# Side-chain swaps in a minibinder against a DUF3576 protein

The target was a DUF3576 domain-containing protein from a Gemmatimonadales bacterium.

Target sequence: MALSRSHTYLLLLLSFSAGACSGLVAGPESSSVTPVPASRDSAYVRSRRALQGEAFTLDVVDSAGGRLTGTRWPSASAQQGTSAACHVMVALQIQGNRNSSEVTSTSRWVAPGGMSDKAPTVCEKERSEVLDRTAQVLAPPAAP

Starting binder sequence: MRELRRRARVFLDDLRFLGLDDEDLGRRFLAYAAENGLKLGKELEKAVRNAKTIEEALARYLQGSGRSDYQVMRDFHEFLREEQRRAQ

In silico complex, binder last:
């Protein structure tokens, strides 16, 4: 199995020399937990709002099970500017009671094959920053 | 075919990340294929409906689509979003 991955990368490189890119590149999965000082239902609403505020399209919406998944596609400015043309995927699990809850976040980025050597770093930074902003919406820092 | 199955597996792993199990993926993929006019054949469709060969069905779709894996992935995500909107 490991040897076939190496040969697959060589085949992808040959395809890129022909000017066509048909494969996918994915970043590592990242997980975090955000405590929310609010009910499970309130945390779910905040989570949905936070994802929509970051331009995620919601793929799975399951309020009874406390699950939200979504995909954030690159904007036109990301395609023109300093960002790679990659999307971010997120899966949230919301658990808790009437007084406190937590949101478990799992995410990663995916991009078309043939992107520049710097694109994985840019995509990982994008994923991290988007998820950090989402967490701040869920549990904003307390005012001094 | 082995490389196509590998590409389909990477694609499927991405979709399973979002919490869709094989039965749900199979049902939604068959709906997607039908909407896009790609014929998989009755035997393969039956196997996909029973959650047996989604990887092979997706591999055949990717081979026959004339589109990059990323374009198909984006298109399928949009299809899933539209299904959710209709269910609301």
């Amino acid at each position: 199995m490991a040897l076939s991955r190496s040969h697959t990368y060589l085949l992808l490189l040959l395809s890129f020399s022909a000017g066509a890119c048909s494969g996918l590149v994915a970043g590592p999965e990242s997980s975090s937990v955000t405590p929310v000082p609010a009910s499970r239902d309130s945390a779910y609403v905040r989570s949905r709002r936070a994802l929509q505020g970051e331009a995620f399209t919601l793929d799975v919406v399951d309020s009874a099970g406390g699950r939200l998944t979504g995909t954030r596609w690159p904007s036109a400015s990301a395609q023109q500017g300093t960002s790679a043309a990659c999307h971010v995927m997120v899966a949230l699990q919301i658990q808790g009671n009437r007084n406190s809850s937590e949101v478990t976040s799992t995410s990663r980025w995916v991009a078309p094959g043939g992107m520049s050597d710097k694109a994985p770093t840019v995509c990982e930074k994008e994923r991290s920053e988007v998820l950090d902003r989402t967490a701040q919406v869920l549990a904003p820092p307390a005012a001094p | 075919m082995r490389e196509l199955r590998r590409r389909a597996r990477v694609f499927l792993d991405d979709l399973r990340f979002l919490g869709l199990d094989d039965e749900d993926l199979g049902r939604r993929f068959l709906a997607y294929a039908a909407e896009n006019g790609l014929k998989l054949g009755k035997e393969l469709e039956k196997a996909v409906r029973n959650a047996k060969t989604i990887e092979e069905a997706l591999a055949r779709y990717l081979q026959g689509s004339g589109r990059s894996d990323y374009q198909v992935m984006r298109d399928f995500h949009e299809f899933l979003r539209e299904e959710q909107r209709r269910a609301q």

All structures and binding effects described here, however plausible, were computed rather than measured.

## R81E

Binder Arg81, in helix 5, rested against target Thr57. Modelling of R81E indicated essentially unaltered binding, and the starting sequence remained the working design. Glu81 made the same contact, suggesting that charge mattered little beside this neutral threonine.

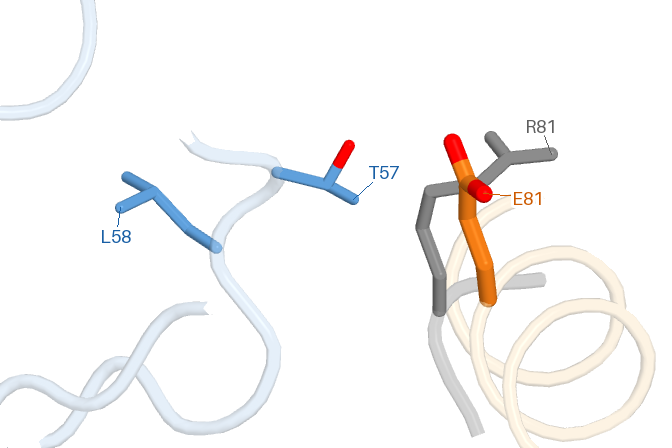
R81E near target Thr57 and Leu58, with the old side chain in gray, the new one in orange and target residues in blue. Each close-up shows one of several predicted models, with close polar atoms joined by dashes; the text follows the consensus of the predictions, so the two can differ.

## Q84F

Binder Gln84, farther along helix 5, grazed target Leu58, Asp59 and Val60. Q84F was predicted to leave the binder holding the target about as tightly, and it was not kept. Phe84 packed against Asp59 and Val60, but covering this partly charged patch with a ring apparently brought no net gain.

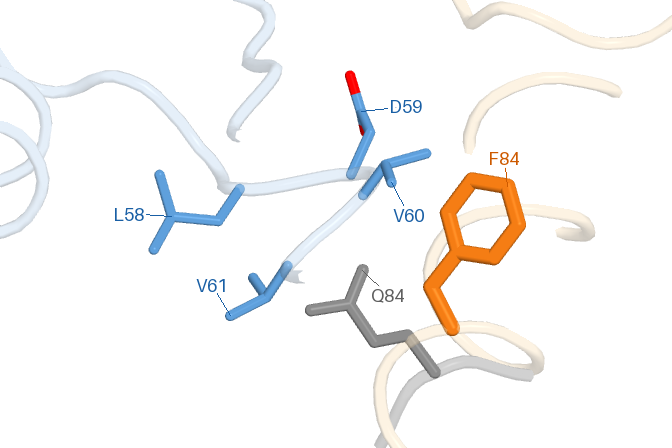
Q84F beside target Leu58, Asp59, Val60 and Val61.

## L18P

Binder Leu18, in helix 1, lay against target Asp59 and Met89. Relative to the working design, L18P was expected to bind far worse. The mutant had no reliable placement on the target. Proline lacks both leucine's reach and a backbone NH, so it may have disturbed the packing and the helix together.

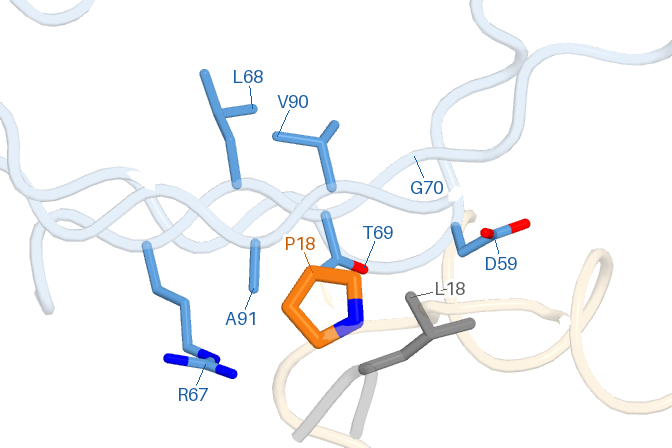
L18P, overlaid on the earlier design's pose, near target Asp59, Thr69 and Gly70.

## R74Y

Binder Arg74, in helix 5, leaned on target Trp73. R74Y made the predicted interaction neither clearly stronger nor weaker, so arginine stayed. Tyr74 also met Trp73, while binder Phe17 gained contact with target Arg108 and binder Ser68 left target Ser22. A guanidinium group and an aromatic ring can both lie against tryptophan, which may explain the tie.

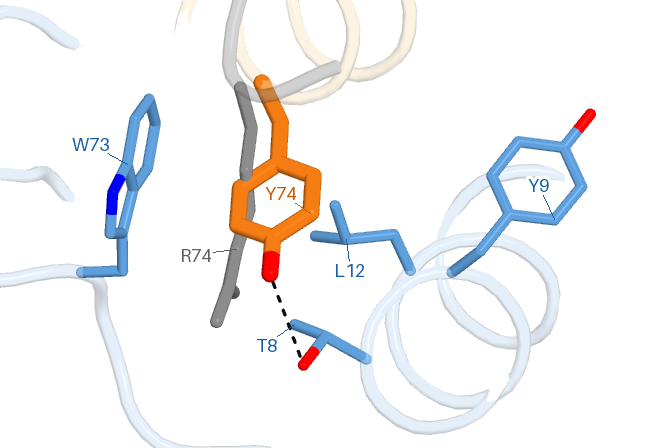
R74Y with target Trp73, Thr8, Tyr9 and Leu12, the old binder overlaid on the new pose.

## D14Y

Binder Asp14, in helix 1, touched target Met89 and formed a salt bridge with target Arg108. With D14Y in place, the binder was predicted to outbind the working design, and the swap was carried forward.

Tyr14 retained the Met89 contact and gave up the salt bridge. Binder Phe17 now reached Arg108, and binder Leu20 reached target Asp59. Packing was lost between binder Val10 and target Leu24, binder Leu18 and target Asp59, and binder Asp69 and target Ser22. An aromatic ring probably suited the methionine surface better than a carboxylate, enough to outweigh these losses.

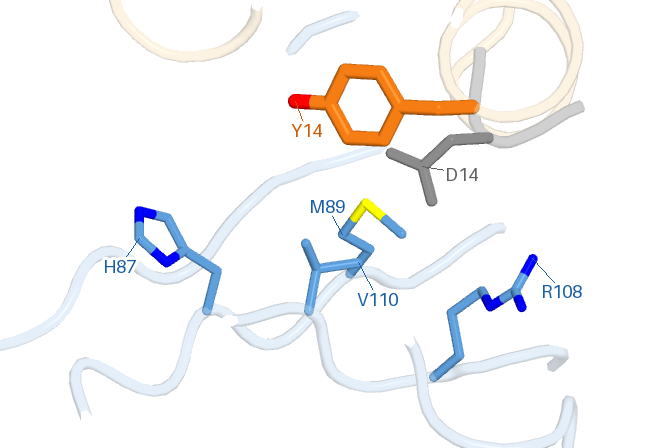
D14Y among target His87, Met89, Arg108 and Val110.

## F17S

Binder Phe17, in helix 1, nestled among target Glu29, Met89, Val90, Ala91, Thr106, Ser107 and Arg108. Model output for F17S showed severely impaired binding. No dependable pose emerged, presumably because a small, polar serine left most of this broad site uncovered.

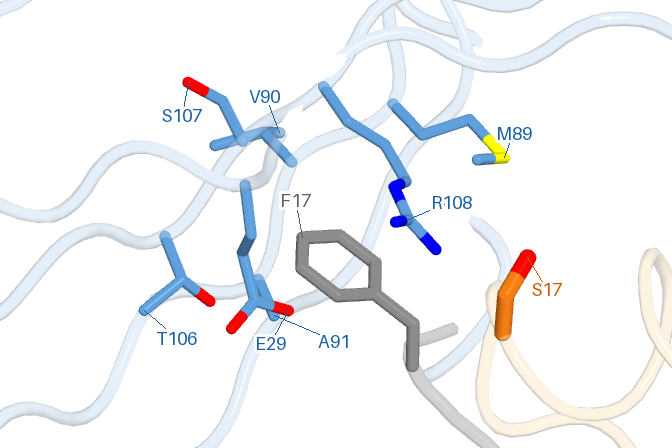
F17S with target Glu29, Met89 to Ala91 and Thr106 to Arg108.

## Y70W+H77F

Both swaps lay in helix 5. Binder Tyr70 packed against target Leu24, His87, Ala111 and Pro112 and hydrogen-bonded to His87, while binder His77 touched target Trp73. Y70W+H77F left the modelled binder gripping the target less tightly, and the pair was dropped.

Trp70 kept His87 and Pro112 and reached target Gln79, but lost Leu24, Ala111 and the hydrogen bond. Phe77 still met Trp73. A poorer fit of the bulkier indole was plausible, although neither swap was tested alone.

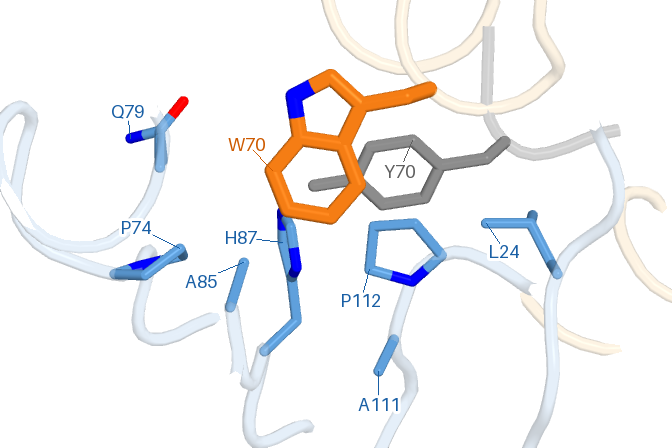
Y70W near target Leu24, Gln79, His87, Ala111 and Pro112.

## K46R

Binder Lys46, in helix 3, had no persistent contact with the target. Compared with the working design, K46R was predicted to bind about the same, and it was not adopted. Arg46 also stayed off the target, consistent with a charge-preserving swap away from the interface.

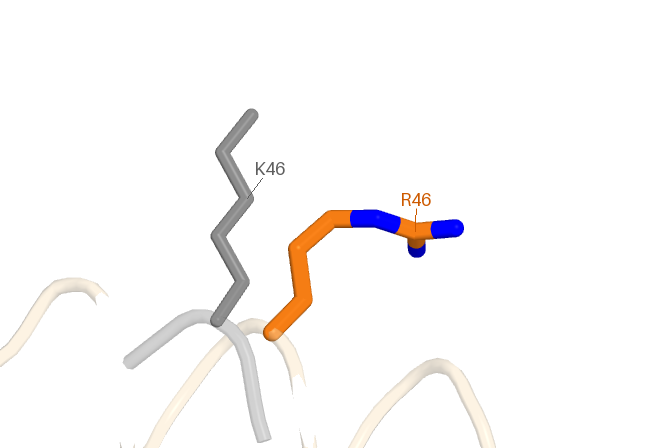
K46R, with no target residue near enough to be drawn.

## L18Y

In the working design, binder Leu18 packed against target Met89, and its backbone hydrogen-bonded to target Thr69. L18Y made the modelled interaction much weaker. The mutant could not be placed with confidence. Since both proline and the larger tyrosine fared badly, the site seemed to require a particular shape.

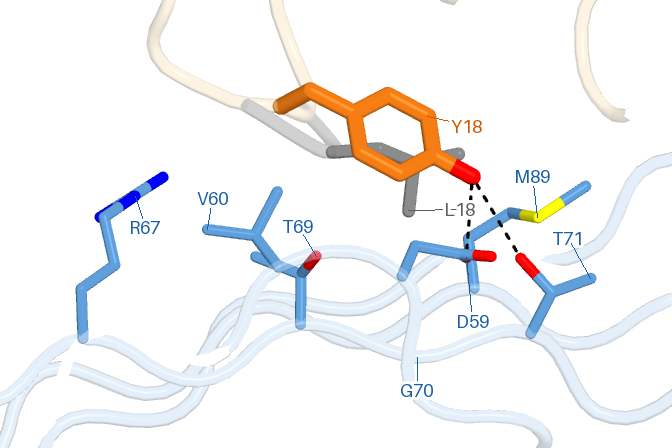
L18Y near target Asp59, Thr69, Gly70, Thr71 and Met89.

## M73I

Binder Met73, in helix 5, touched target Leu24, His87 and Val110. With M73I in place, the binder appeared in the models to outbind the working design, and this mutant, carrying D14Y+M73I, took over.

Ile73 packed only against Leu24, but binder Tyr14 gained a hydrogen bond to target His87. The shorter, less flexible isoleucine may have preserved the hydrophobic contact while making room for the tyrosine hydroxyl.

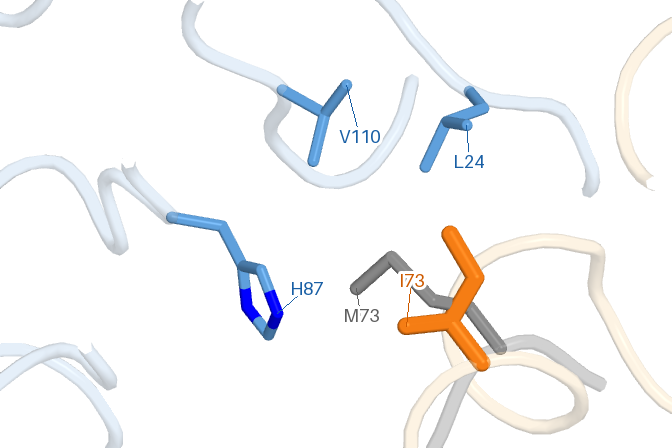
M73I beside target Leu24, His87 and Val110.

## R81I

Binder Arg81 no longer touched the target consistently. Modelling of R81I pointed to greatly impaired binding, with no credible pose, and the contacts did not explain why. Glutamate had been tolerated in the starting design, so this position may prefer a polar, helix-friendly residue to a hydrophobic, β-branched one.

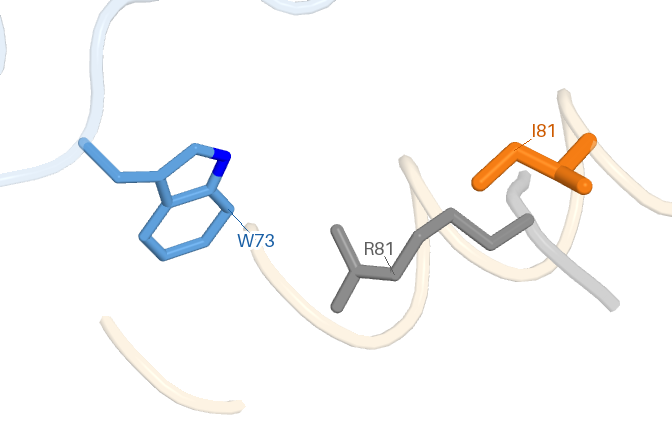
R81I with target Trp73.

## F17M+L20A

Binder Phe17 occupied its site around target Met89 and Thr106, and binder Leu20, in the loop after helix 1, lay against target Asp59 and Val60. F17M+L20A was expected to leave the binder attached far less tightly. No trustworthy complex was obtained. Losing the flat ring and shortening the leucine could each have cost hydrophobic packing, and their effects could not be separated.

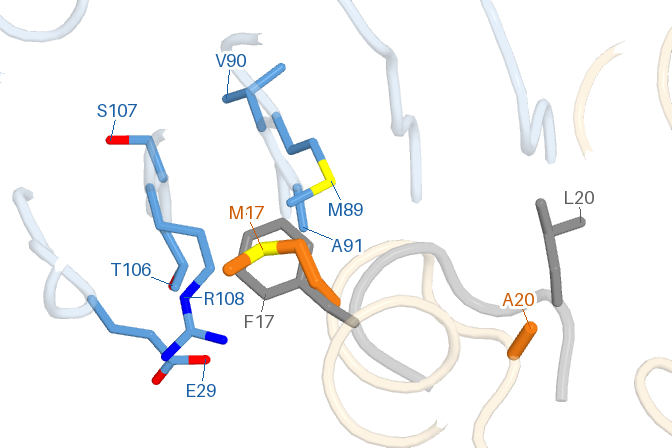
F17M+L20A, with target Glu29, Met89 to Ala91 and Thr106 to Arg108 drawn.

## Y14Q+L20V

Binder Tyr14 hydrogen-bonded to target His87 and rested on Met89, while binder Leu20 covered target Asp59 and Val60. Relative to the working design, Y14Q+L20V was computed to bind much worse. Its position on the target was uncertain. Glutamine can form hydrogen bonds but offers no aromatic face, and valine has less reach than leucine, so either or both may have been responsible.

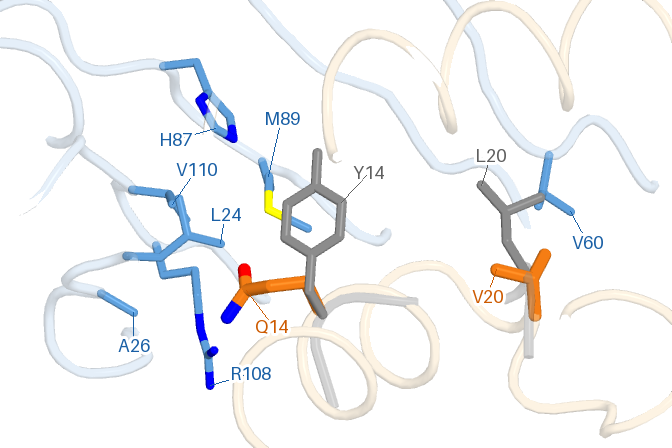
Y14Q+L20V near target Val60, His87, Met89, Arg108 and Val110.

## R7V+L80R

Binder Arg7, in helix 1, only brushed target Ser22, and binder Leu80, in helix 5, made no lasting target contact. R7V+L80R weakened the predicted interaction sharply and was discarded.

Val7 stayed clear of the target, and Arg80 hydrogen-bonded to the backbone of target Asp59. However, binder Tyr14 lost its bond to target His87, and target Ser22 lost both its packing with binder Ser68 and its backbone bond with binder Asp69. The new bond apparently did not offset these losses, which could not be traced to one swap.

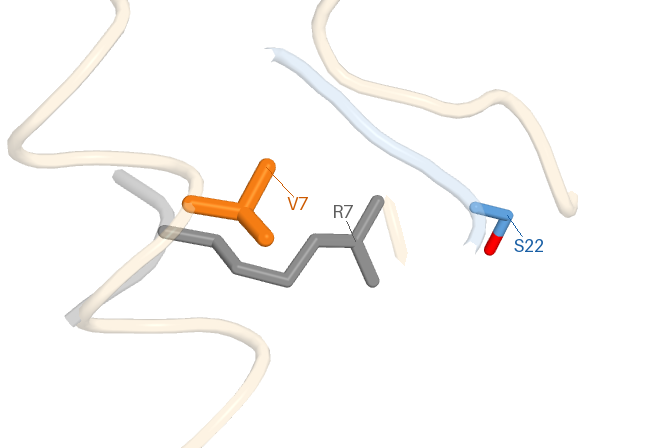
R7V near target Ser22.

## Y14L

This mutant changed only binder Tyr14, the partner of target His87 and Met89. With Y14L in place, the binder was expected to underperform the working design, so tyrosine stayed.

Leu14 packed against target Met89, Arg108 and Val110 but could not hydrogen-bond to His87. The links from binder Ser68 and Asp69 to target Ser22 also disappeared. Taken with the aspartate and glutamine variants, this suggested that the site favored an aromatic ring with a polar tip over plain hydrophobic bulk.

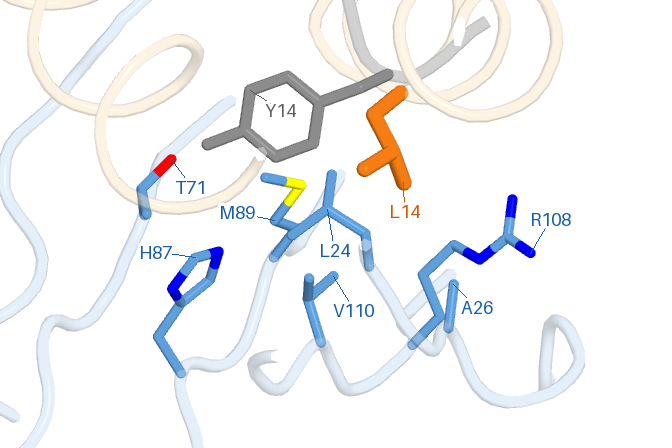
Y14L among target His87, Met89, Arg108 and Val110.

## V10E+S68P

Binder Val10, in helix 1, skimmed target Leu24, and binder Ser68, in the loop before helix 5, packed against target Ser22. Model output for V10E+S68P showed improved binding, and both swaps joined the working design.

Glu10 had no regular target contact, and Pro68 only grazed Ser22. The gains lay elsewhere: binder Tyr14 packed against target His87, binder Tyr70 against target Trp73, and the backbone of binder Phe17 hydrogen-bonded to target Arg67. Proline may have stiffened the loop, and glutamate may have suited a solvent-facing helical position, but neither could be credited individually.

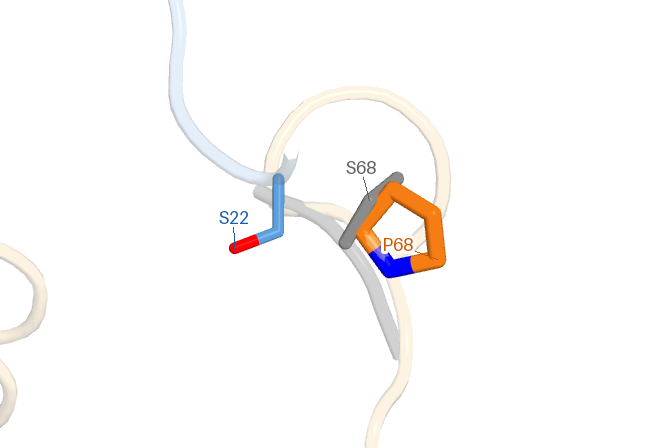
S68P beside target Ser22.

## L18I

Binder Leu18 now packed against target Thr69, Thr71 and Met89, with its backbone still bonded to Thr69. L18I was predicted to leave the binder holding the target far more loosely. No convincing pose was found. Isoleucine matches leucine in size but branches closer to the backbone, which reinforced the inference that this site selected for shape.

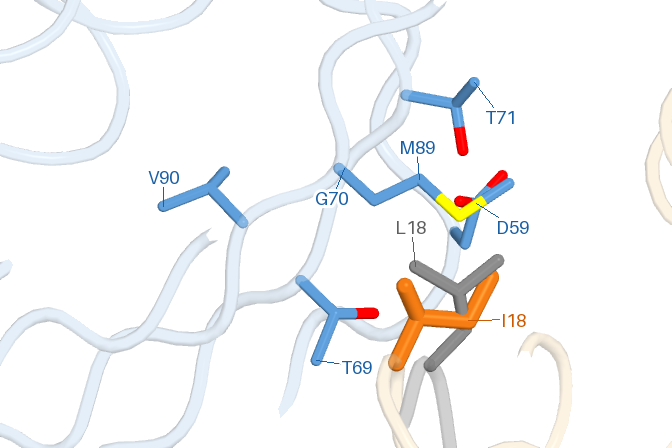
L18I near target Thr69, Gly70, Thr71 and Met89.

## L62M

Binder Leu62, in helix 4, formed no stable contact with the target. Compared with the working design, L62M was predicted to bind worse, and it was set aside.

Met62 also stayed off the target. Binder His77 gained a hydrogen bond and binder Arg81 a salt bridge to target Asp59, and Arg81 touched target Thr57. Meanwhile, binder Phe17 lost its bond to target Arg67, binder Asp69 left target Leu24, and binder Tyr70 left target Trp73. Altered packing within the binder may have shifted its interface helices.

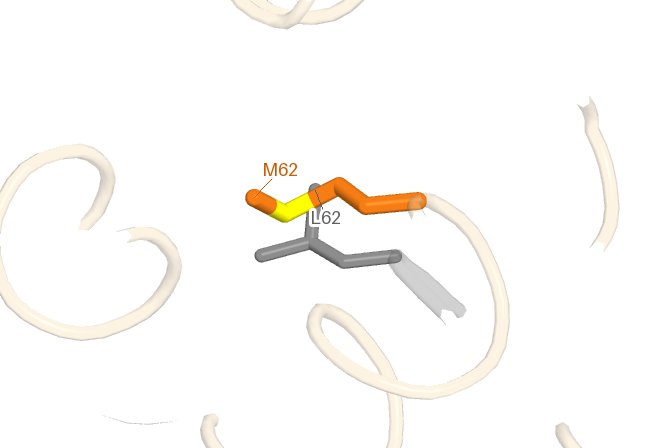
L62M, with no target residue close enough to be shown.

## F17Y

Binder Phe17 sat among target Glu29, Met89 to Ala91 and Thr106 to Arg108, with its backbone bonded to target Arg67. F17Y made the computed interaction far weaker, and the swap was not kept. The mutant lacked a well-defined pose. The added hydroxyl may have been crowded or buried without a partner, implying, together with F17S, a close fit around phenylalanine.

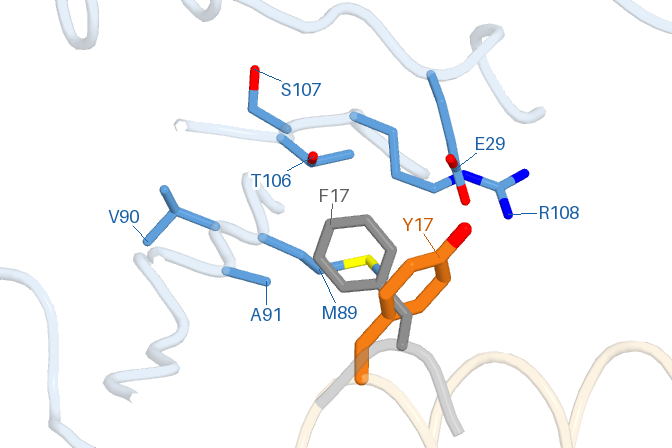
F17Y, overlaid on the earlier design's pose, with target Glu29, Met89 to Ala91 and Thr106 to Arg108.

## The final design

The best design carried V10E+D14Y+S68P+M73I. It was predicted to bind far better than the starting sequence, with a confidently modelled interface.

Final binder sequence: MRELRRRAREFLDYLRFLGLDDEDLGRRFLAYAAENGLKLGKELEKAVRNAKTIEEALARYLQGSGRPDYQVIRDFHEFLREEQRRAQ

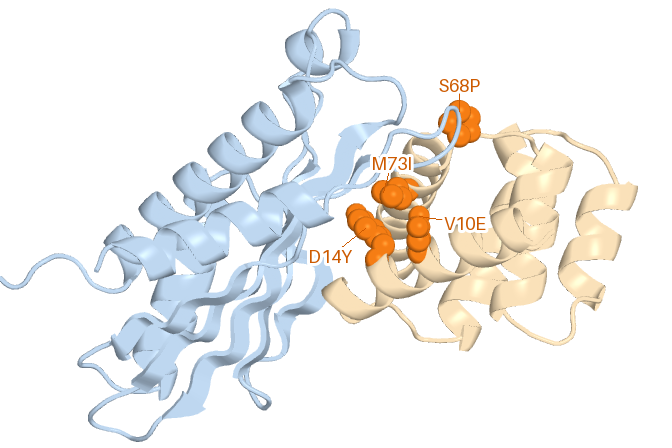
The final complex, with the target in pale blue, the binder in pale orange and the side chains that differ from the start as orange spheres.

## What the predictions favored

The predictions favored closely fitted binder side chains around target Met89. Binder position 17 called for phenylalanine between the target strands bearing Met89 and Thr106, and position 18 for leucine against target Thr69, Thr71 and Met89. Position 14 did best with tyrosine, which covered target His87, Met89 and Val110 and hydrogen-bonded to His87. Binder Leu20 lay on target Asp59 and Val60, although its replacements were tested only in pairs.

Helix 5 supplied the other main contacts. Binder Asp69 formed a backbone bond with target Ser22, and binder Tyr70 packed among target Leu24, Trp73, His87 and Val110 to Pro112 while bonding to the backbone of Ala85. Isoleucine was preferred to methionine at binder position 73, against target Leu24. Binder Arg74 and His77 flanked target Trp73, and Glu10 and Pro68 were favored as a pair.

The predictions argued against every replacement tried for binder Phe17 or Leu18, even close relatives, and against removing Tyr14. They also disfavored Y70W+H77F and several swaps at positions with little or no target contact, namely R81I, L62M and R7V+L80R. New polar contacts to target Asp59 did not compensate when established contacts were lost.